The target was a 2'-5' RNA ligase family protein from Bacteroidota: MARKRYYIACIPKEPLYNQIFEEQRYLQTAYGLKAMFNSPPHITLHRPFEWEEHKEDVLMQMLGSFKLNAPIDLKLNGYDGFPKRVFYIRVAPCDILNETYFMLRSHVRINLGLTNEFSNAYGFKPHITLAFRDLKPRQYDAIITEFANKVFAATFHVNELSLLKHHTVWTSIYTFGNPNTHSL

The starting binder was this nanobody, numbered sequentially along its chain: QVQLQESGGGLVQAGGSLRLSCAASGRTSANVVMGWFRQAPGKEREFVAAITYKVGLPNYADSVKGRFTISRDNAKNTVYLQMNSLKPEDTAVYYCAAVARGNSPGTYTYWGQGTQVTVSS

The two are predicted to dock like this:
């Protein structure tokens, strides 16, 4: 049976969604970058994984049993990069988000047999990607210089997680984890 | 504050050429990107070309690649758009735009008044 690609993320609500999208559109006009448009604005909690499409109901059922302990208010604070490769909006350190990541990692490993390990030198480092796959080193250097004194400050309110599925682009197909809903 | 003034628009026959200029004044040392947008009657404003101020990295809309060239003269705080092989579809008001360093989000903050380009068949 066909295996499809999925990932799990926090997706911002309006007006923050559009504020971040406009940053991405600016990078498209100024620098010609467009790979980030394959996803909505997001913070990744679970790296892309494969799953059998005909068992998608099992995936959703098992994810639906996961709950956040409480809504999370994340502080977005400026810009940074993984050198020469990724340009992003910074997420200020948040212990509750880190705990949520580890809880989700255990949940998917135990209930779905999925492994959510970040193998890079940074580990789990929440961020909102503005440019990545099509970003060249000279463009990265120019962007870092441009954005050195720019301020991005906002609160990212998280009360649910999204399961995204890849067709032509990534779209949210299921939301879960809202601490105020009963899954009876 | 940055002020932008376009010039060089006009009427030209299809296949012809025009060169637009955008002169910046005011706090121009803060400029980081300058570019061109255009708006035809009844259409949304669309991106044409941009260039980074210090490094000179150009970017073009697909519809103008190979025909238009953006360039800059930082000493004069001026950006040029050389438009070759013009088509009737290039008829529009052309706007110069700039992004200045500061605490604004990444958006084009300053806009000129526009210059009309008309390409006759």
């Amino acid at each position: 049976m066909a295996r499809k690609r999925y990932y799990i993320a926090c997706i911002p609500k309006e007006p923050l969604y559009n504020q971040i999208f406009e940053e991405q559109r600016y990078l498209q006009t100024a620098y010609g970058l467009k790979a980030m448009f394959n996803s909505p604005p997001h913070i990744t909690l679970h790296r892309p994984f494969e799953w059998e499409e005909h068992k998608e109901d099992v995936l959703m059922q098992m994810l639906g049993s996961f709950k956040l302990n409480a809504p999370i208010d994340l502080k977005l604070n400026g810009y940074d990069g993984f050198p020469k490769r990724v340009f992003y909006i910074r997420v200020a350190p948040c212990d509750i988000l880190n705990e949520t990541y580890f809880m989700l990692r255990s949940h998917v490993r135990i209930n779905l047999g999925l492994t959510n390990e970040f193998s890079n030198a940074y580990g789990f480092k929440p961020h909102i990607t503005l440019a990545f796959r099509d970003l060249k080193p000279r463009q990265y250097d120019a962007i870092i210089t441009e954005f050195a004194n720019k301020v991005f400050a906002a609160t990212f309110h998280v009360n649910e997680l999204s399961l995204l599925k890849h067709h032509t682009v990534w779209t949210s197909i299921y939301t879960f984890g809202n601490p105020n809903t009963h899954s009876l | 504050q940055v002020q932008l003034q376009e010039s060089g628009g006009g009427l030209v026959q299809a296949g012809g050429s025009l060169r637009l200029s955008c002169a910046a004044s005011g706090r121009t040392s803060a400029n980081v990107v300058m570019g061109w947008f255009r708006q035809a009657p009844g259409k949304e404003r669309e991106f044409v070309a941009a260039i980074t101020y210090k490094v000179g990295l150009p970017n073009y809309a697909d519809s103008v690649k190979g025909r238009f060239t953006i360039s800059r003269d930082n000493a004069k705080n001026t950006v040029y758009l050389q438009m070759n092989s013009l088509k009737p579809e290039d008829t529009a008001v052309y706007y110069c735009a700039a992004v200045a360093r500061g605490n604004s989000p990444g958006t084009y903050t300053y806009w000129g008044q526009g210059t009309q380009v008309t390409v006759s068949s």

All structures and effects described here are computed predictions, and real binding may differ.

The first candidate, N59D/G106S, was predicted to destabilize the complex relative to the starting nanobody, which remained the reference. N59, in the binder's CDR2, had hydrogen-bonded to the backbone of target Q28 and T29 and rested against Y31 and G32, while G106 in CDR3 only grazed the target. The variant had no reliable pose. Aspartate lacks the amide's donor group, so it may suit that backbone poorly.

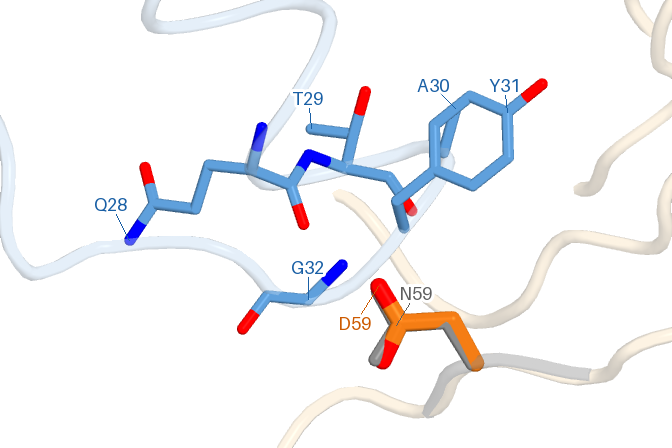
N59D is overlaid on the reference pose near target Q28 to G32, with the old side chain gray, the new one orange and target residues blue. Here and below, any dashes link polar atoms that lie close in one sampled model; the text counts only contacts that most of the models share.

A50S/G102L was also predicted to destabilize the complex. Binder A50 had lain at the edge of target T29 and A30, and binder G102 had brushed target N149 and K150. Such faint contacts did not explain the result, and the variant could not be placed with confidence.

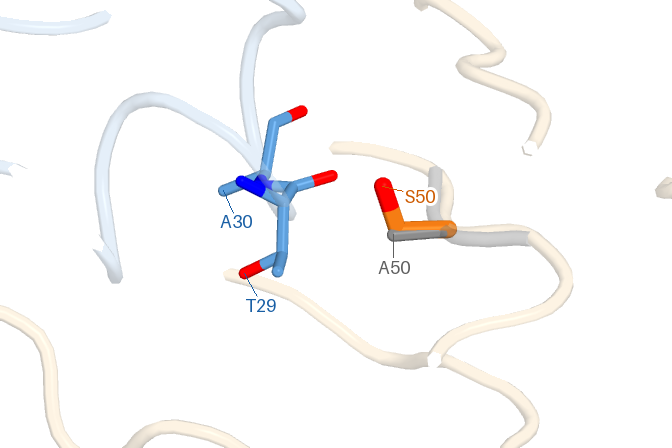
A50S is overlaid on the reference pose beside target T29 and A30.

T52V/T107V was predicted to stabilize the complex and became the reference. In CDR2, V52 lay against target Y31 just as the threonine had, and position 107 in CDR3 still only skimmed target Y26. Each replacement exchanged a hydroxyl for a methyl with little change in shape. A less polar surface beside the aromatic rings may have helped, though neither valine was tested alone.

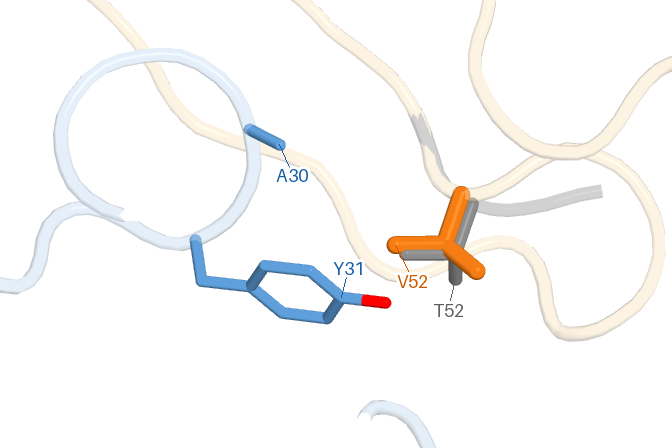
T52V is shown with target A30 and Y31.

Adding R101L/T109D was predicted to stabilize the complex further, and both replacements were carried forward. In CDR3, R101 had hydrogen-bonded to the backbone of target T145, whereas L101 leaned on target E146, plausibly using the nonpolar part of that side chain. Position 109 made no persistent contact before or after. Elsewhere, binder L57 lost its contacts with target R138 and Q139, and binder N59 traded target Y31 for G32.

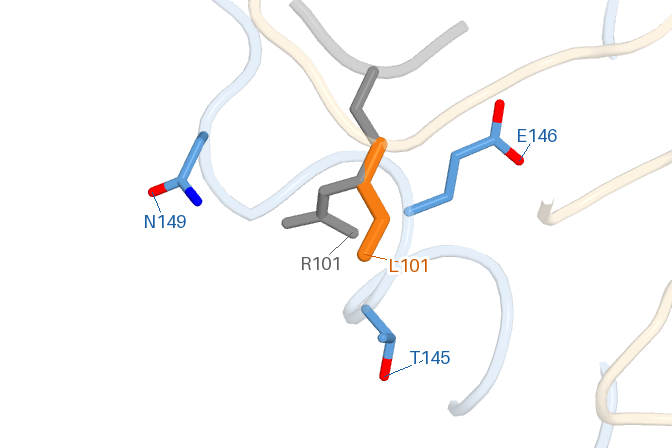
R101L is shown with target T145, E146 and N149.

V52W/S104N was predicted to destabilize the complex severely, leaving no trustworthy pose. Binder V52 had sat against target Y31, while S104 in CDR3 had scarcely reached target K150. The likeliest reading was that an indole was too large for a site that accepted threonine and valine, although the asparagine could have contributed.

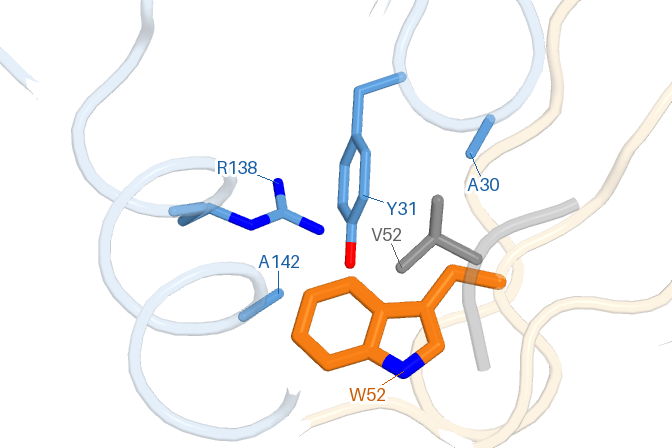
V52W is overlaid on the reference pose among target A30, Y31, R138 and A142.

A large destabilization was predicted for N59S/G102E as well. Binder N59 had been bonded to the backbone of target Q28 and T29 and had touched G32, and serine may have been too short to do the same. Binder 102, on the fringe of target N149 and K150, gained a charge and gave up glycine's backbone freedom. Without a dependable pose, both explanations stayed tentative.

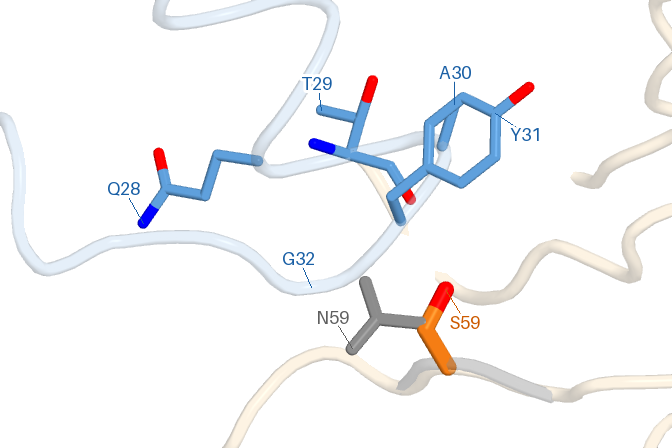
N59S is overlaid on the reference pose along target Q28 to G32.

K54Y/V55S, at adjacent CDR2 positions, was predicted to destabilize the complex strongly. K54 had hardly touched target T145, but V55 had made a hydrogen bond through its backbone to target R138 and rested on Q139. The variant's placement was uncertain. Serine could in principle keep a backbone bond, so the loss of valine's shape or the added tyrosine ring seemed a more likely cause.

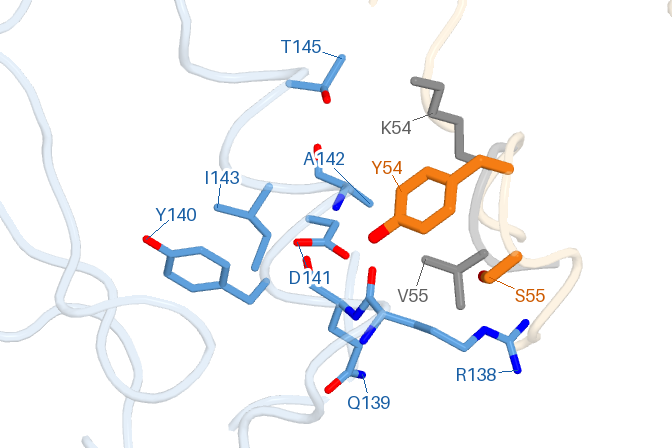
K54Y/V55S is overlaid on the reference pose beside target R138 to I143 and T145.

With V55D/V99M, the complex was again predicted to be greatly destabilized, and no convincing pose emerged. An aspartate at binder 55 might have looked complementary to target R138, but it replaced a nonpolar group lying on target Q139. In CDR3, V99 had sat against target Y26, where the longer methionine may also have fitted badly.

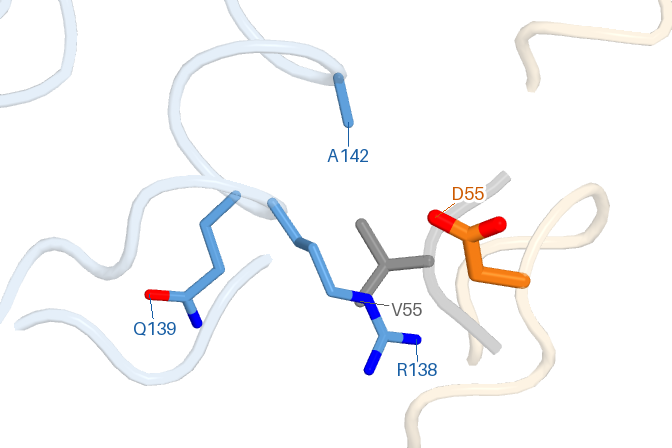
V55D is overlaid on the reference pose near target R138, Q139 and A142.

V33Y/L101Y was predicted to destabilize the complex by a wide margin. V33 in CDR1 had contacted target A30, and binder L101 had contacted target E146. Both aliphatic side chains became large, rigid rings, which may have held the surfaces apart, but the variant was too poorly positioned to show where.

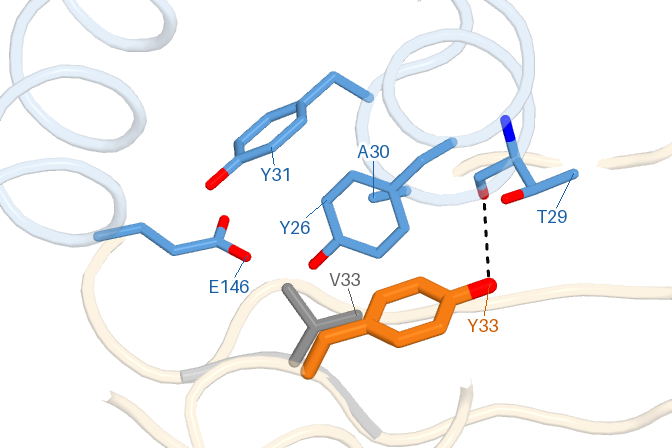
V33Y is shown with target Y26, T29, A30, Y31 and E146.

N59D/G102S was predicted to destabilize the complex sharply and gave no reliable pose. Once more the binder lost the amide that had bonded to the backbone of target Q28 and T29, consistent with a carboxylate being unwelcome near carbonyl oxygens. Yet this candidate also removed binder G102, as other unsuccessful ones had, so the glycine might have mattered more than its light contacts suggested.

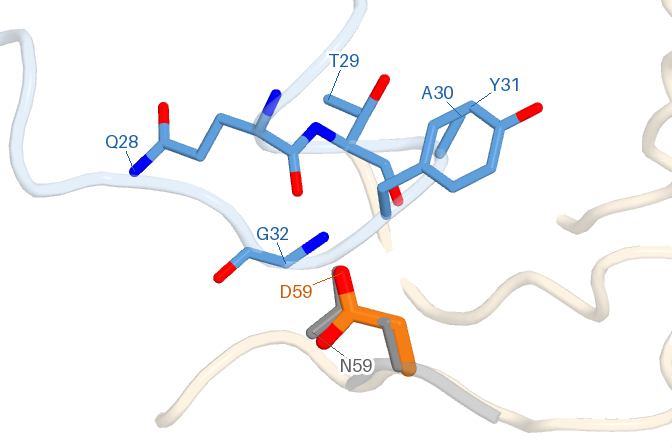
N59D is overlaid on the reference pose next to target Q28 to G32.

G106P/Y108Q, both in CDR3, was predicted to stabilize the complex and became the new reference. P106 settled against target Q19 and E23, where glycine had made only glancing contacts. Y108 had lain on target Y26 and T29, hydrogen-bonding to T29 and the backbone of A30, and Q108 kept none of this. The pose shifted, however. Binder N31 now met target E146 and bonded to its backbone, and binder V33 reached target Y26, while binder V32 left target E146 and binder N59 left target G32. The benefit may have come from this reseating, perhaps helped by a proline-stiffened loop.

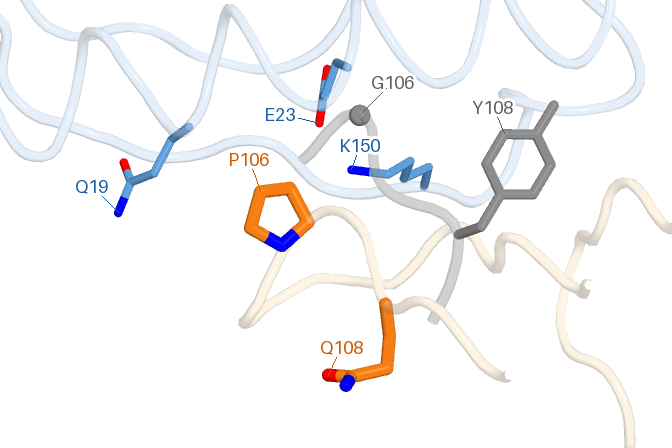
G106P/Y108Q is shown near target Q19, E23 and K150, with the earlier binder overlaid on the new pose.

N31S/D109N was predicted to destabilize the complex substantially. The shorter S31 in CDR1 lost both the backbone hydrogen bond and the packing at target E146. Binder D109, which by now formed a salt bridge with target R25, became a neutral amide that merely brushed target E22. Binder V52 also lost touch with target E146, and new contacts from binder A50 to target T29 and binder V107 to target Y26 evidently did not compensate. Either replacement could have been responsible.

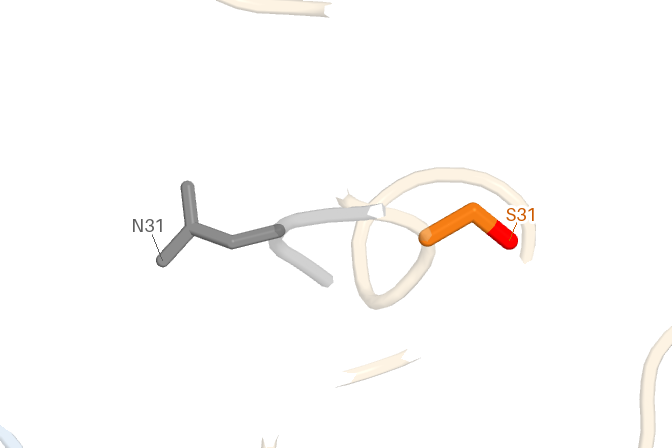
N31S is shown with the earlier binder overlaid on the new pose and no target residue close enough to draw.

For L57F/P106R the prediction was a stabilized complex, and this candidate took over as the reference. In CDR2, F57 kept leucine's contacts with target Y31 and R138 and extended to Q139 and A142, suggesting that the broad ring covered this helical surface better. Binder R106 exchanged proline's packing for a salt bridge with target E23, a hydrogen bond to the backbone of V151 and contact with F152, although it came near the like charge of target K150. Binder K54 and V55 also engaged target E146, while binder V99, N103 and V107 lost contacts. The gain could not be assigned to either replacement alone.

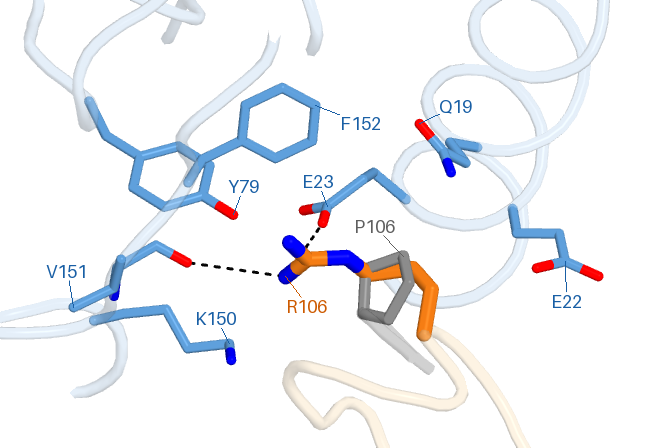
P106R is shown with target Q19, E22, E23, Y79, K150, V151 and F152.

V32S/Y53F left the predicted stability essentially unchanged and was not kept. Binder V32 had only skirted target Y26 and E146, whereas S32 lay against Y26 and hydrogen-bonded to target K150. Neither ring at binder 53 made lasting contact. Binder V99 regained target Y26, but binder N31 lost its packing against target E146, so the gains and losses may have cancelled.

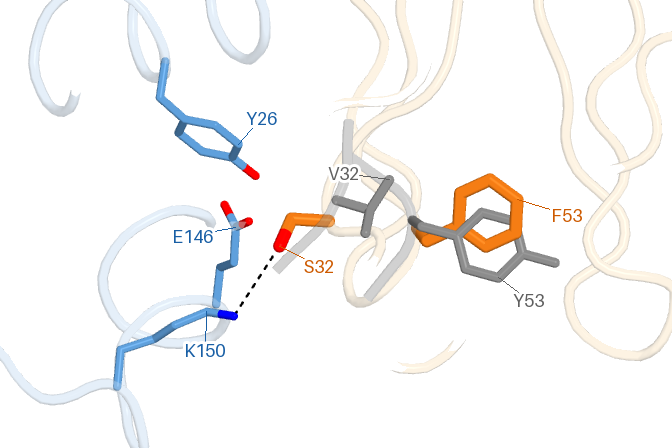
V32S/Y53F is shown with target Y26, E146 and K150.

V33T/F57M was predicted to destabilize the complex heavily. Binder T33 stayed against target Y26 and A30 and added a hydrogen bond to Y26, but lost target T29. Binder M57 retained target Y31, R138 and Q139 without reaching A142. Farther away, binder N31 and K54 both lost their bonds to the backbone of target E146, although binder V55 and V99 picked up contacts. The loosening around E146 may explain why modest local changes cost so much.

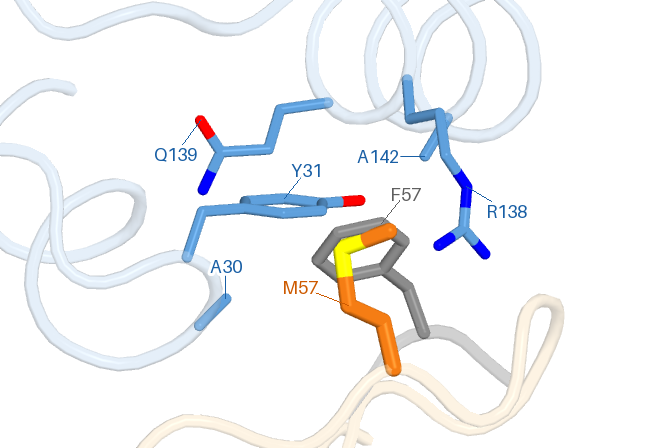
F57M is shown with target A30, Y31, R138, Q139 and A142.

V55G/L101T brought a large predicted destabilization, with no credible pose. In the reference, binder V55 rested on target T145 and E146, and binder L101 was nestled among target E23, Y26, F147 and K150. Glycine removed one side chain outright, and threonine was shorter and more polar than the leucine, so lost hydrophobic packing was a reasonable inference at both sites.

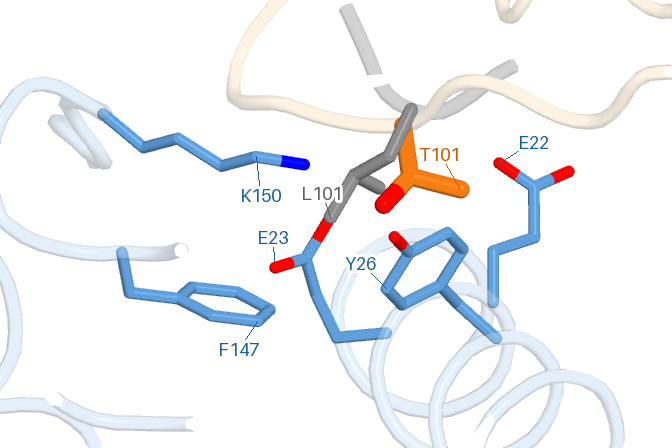
L101T is shown with target E22, E23, Y26, F147 and K150.

R106H/D109E was predicted to leave the complex about as stable as before, and the reference stood. Binder H106 lost the arginine's interactions with target E23, V151 and F152, and binder E109 lost the salt bridge to target R25. The backbone of binder V32 gained a bond to target Y26 and binder P105 met target Q19, while binder N31 lost its packing at target E146. The new contacts and relief of repulsion from target K150 may have compensated, or the salt bridges may have been worth little to begin with.

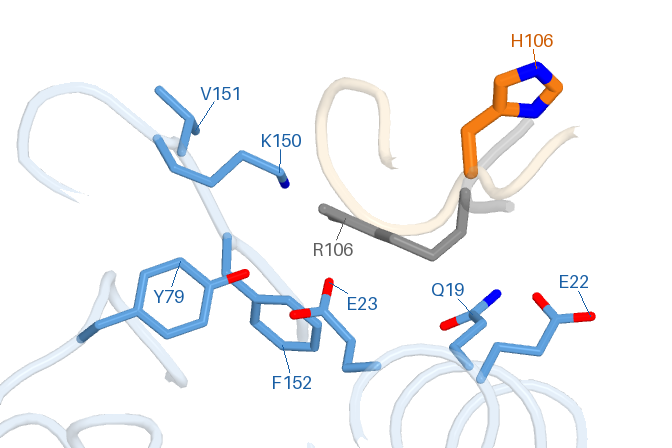
R106H is shown with target Q19, E22, E23, Y79, K150, V151 and F152.

K54H/V55Y was predicted to destabilize the complex greatly. Binder K54 had lain along target E146 and bonded to its backbone, with binder V55 beside it on target T145 and E146. Neighbouring rings may have been unable to fit where a flexible lysine and a compact valine had, though the variant's pose was too uncertain to confirm this.

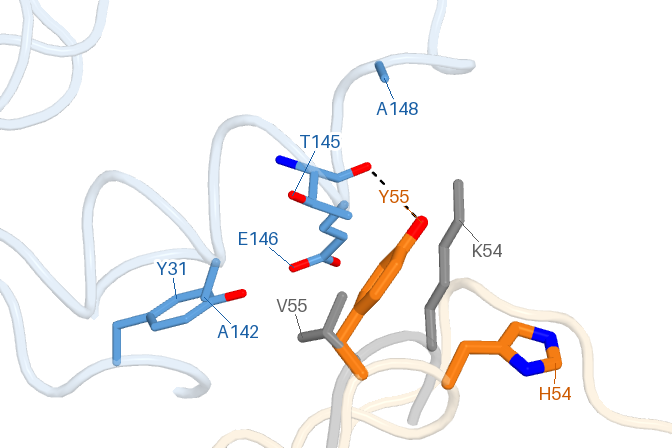
K54H/V55Y is shown with target Y31, A142, T145, E146 and A148.

The best design overall was the candidate that introduced L57F/P106R, carrying T52V/L57F/R101L/G106R/T107V/Y108Q/T109D relative to the start. Its interface was modelled with confidence, and its complex was predicted to be far more stable than the starting one.

Its sequence was: QVQLQESGGGLVQAGGSLRLSCAASGRTSANVVMGWFRQAPGKEREFVAAIVYKVGFPNYADSVKGRFTISRDNAKNTVYLQMNSLKPEDTAVYYCAAVALGNSPRVQDYWGQGTQVTVSS

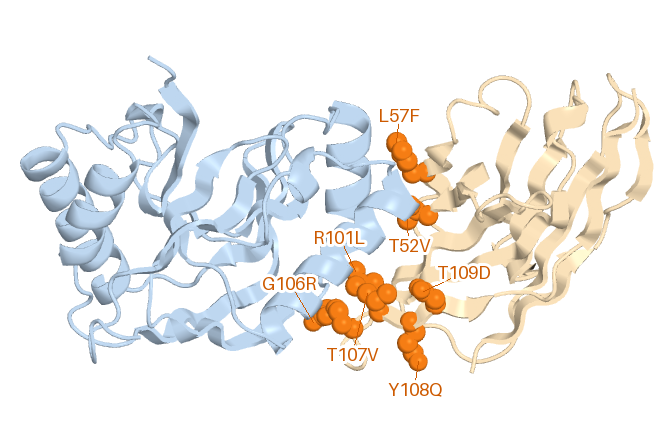
The whole final complex is shown with the target pale blue, the binder pale orange and the side chains that differ from the start as orange spheres.

Taken together, the predictions favored a binder that laid well-sized nonpolar side chains on the target helices bearing Y26 to Y31 and R138 to F147. That meant compact valines at binder 33, 52 and 55, a phenylalanine at 57 spanning target Y31 and A142, and a leucine at 101 against target Y26 and F147. Around this core they favored hydrogen bonds to the target backbone, from binder N31 and K54 to E146 and from binder N59 to T29, with glycine retained at binder 102 beside target K150. Binder R106 and D109 complemented target E23 and R25, but those salt bridges appeared dispensable.

Because replacements came in pairs, each positional preference remained an inference. With that caution, the predictions argued against large aromatics at binder 33, 52, 55 and 101, against small or polar substitutes for V55 and L101, and against giving up the asparagines at 31 and 59 or the glycine at 102.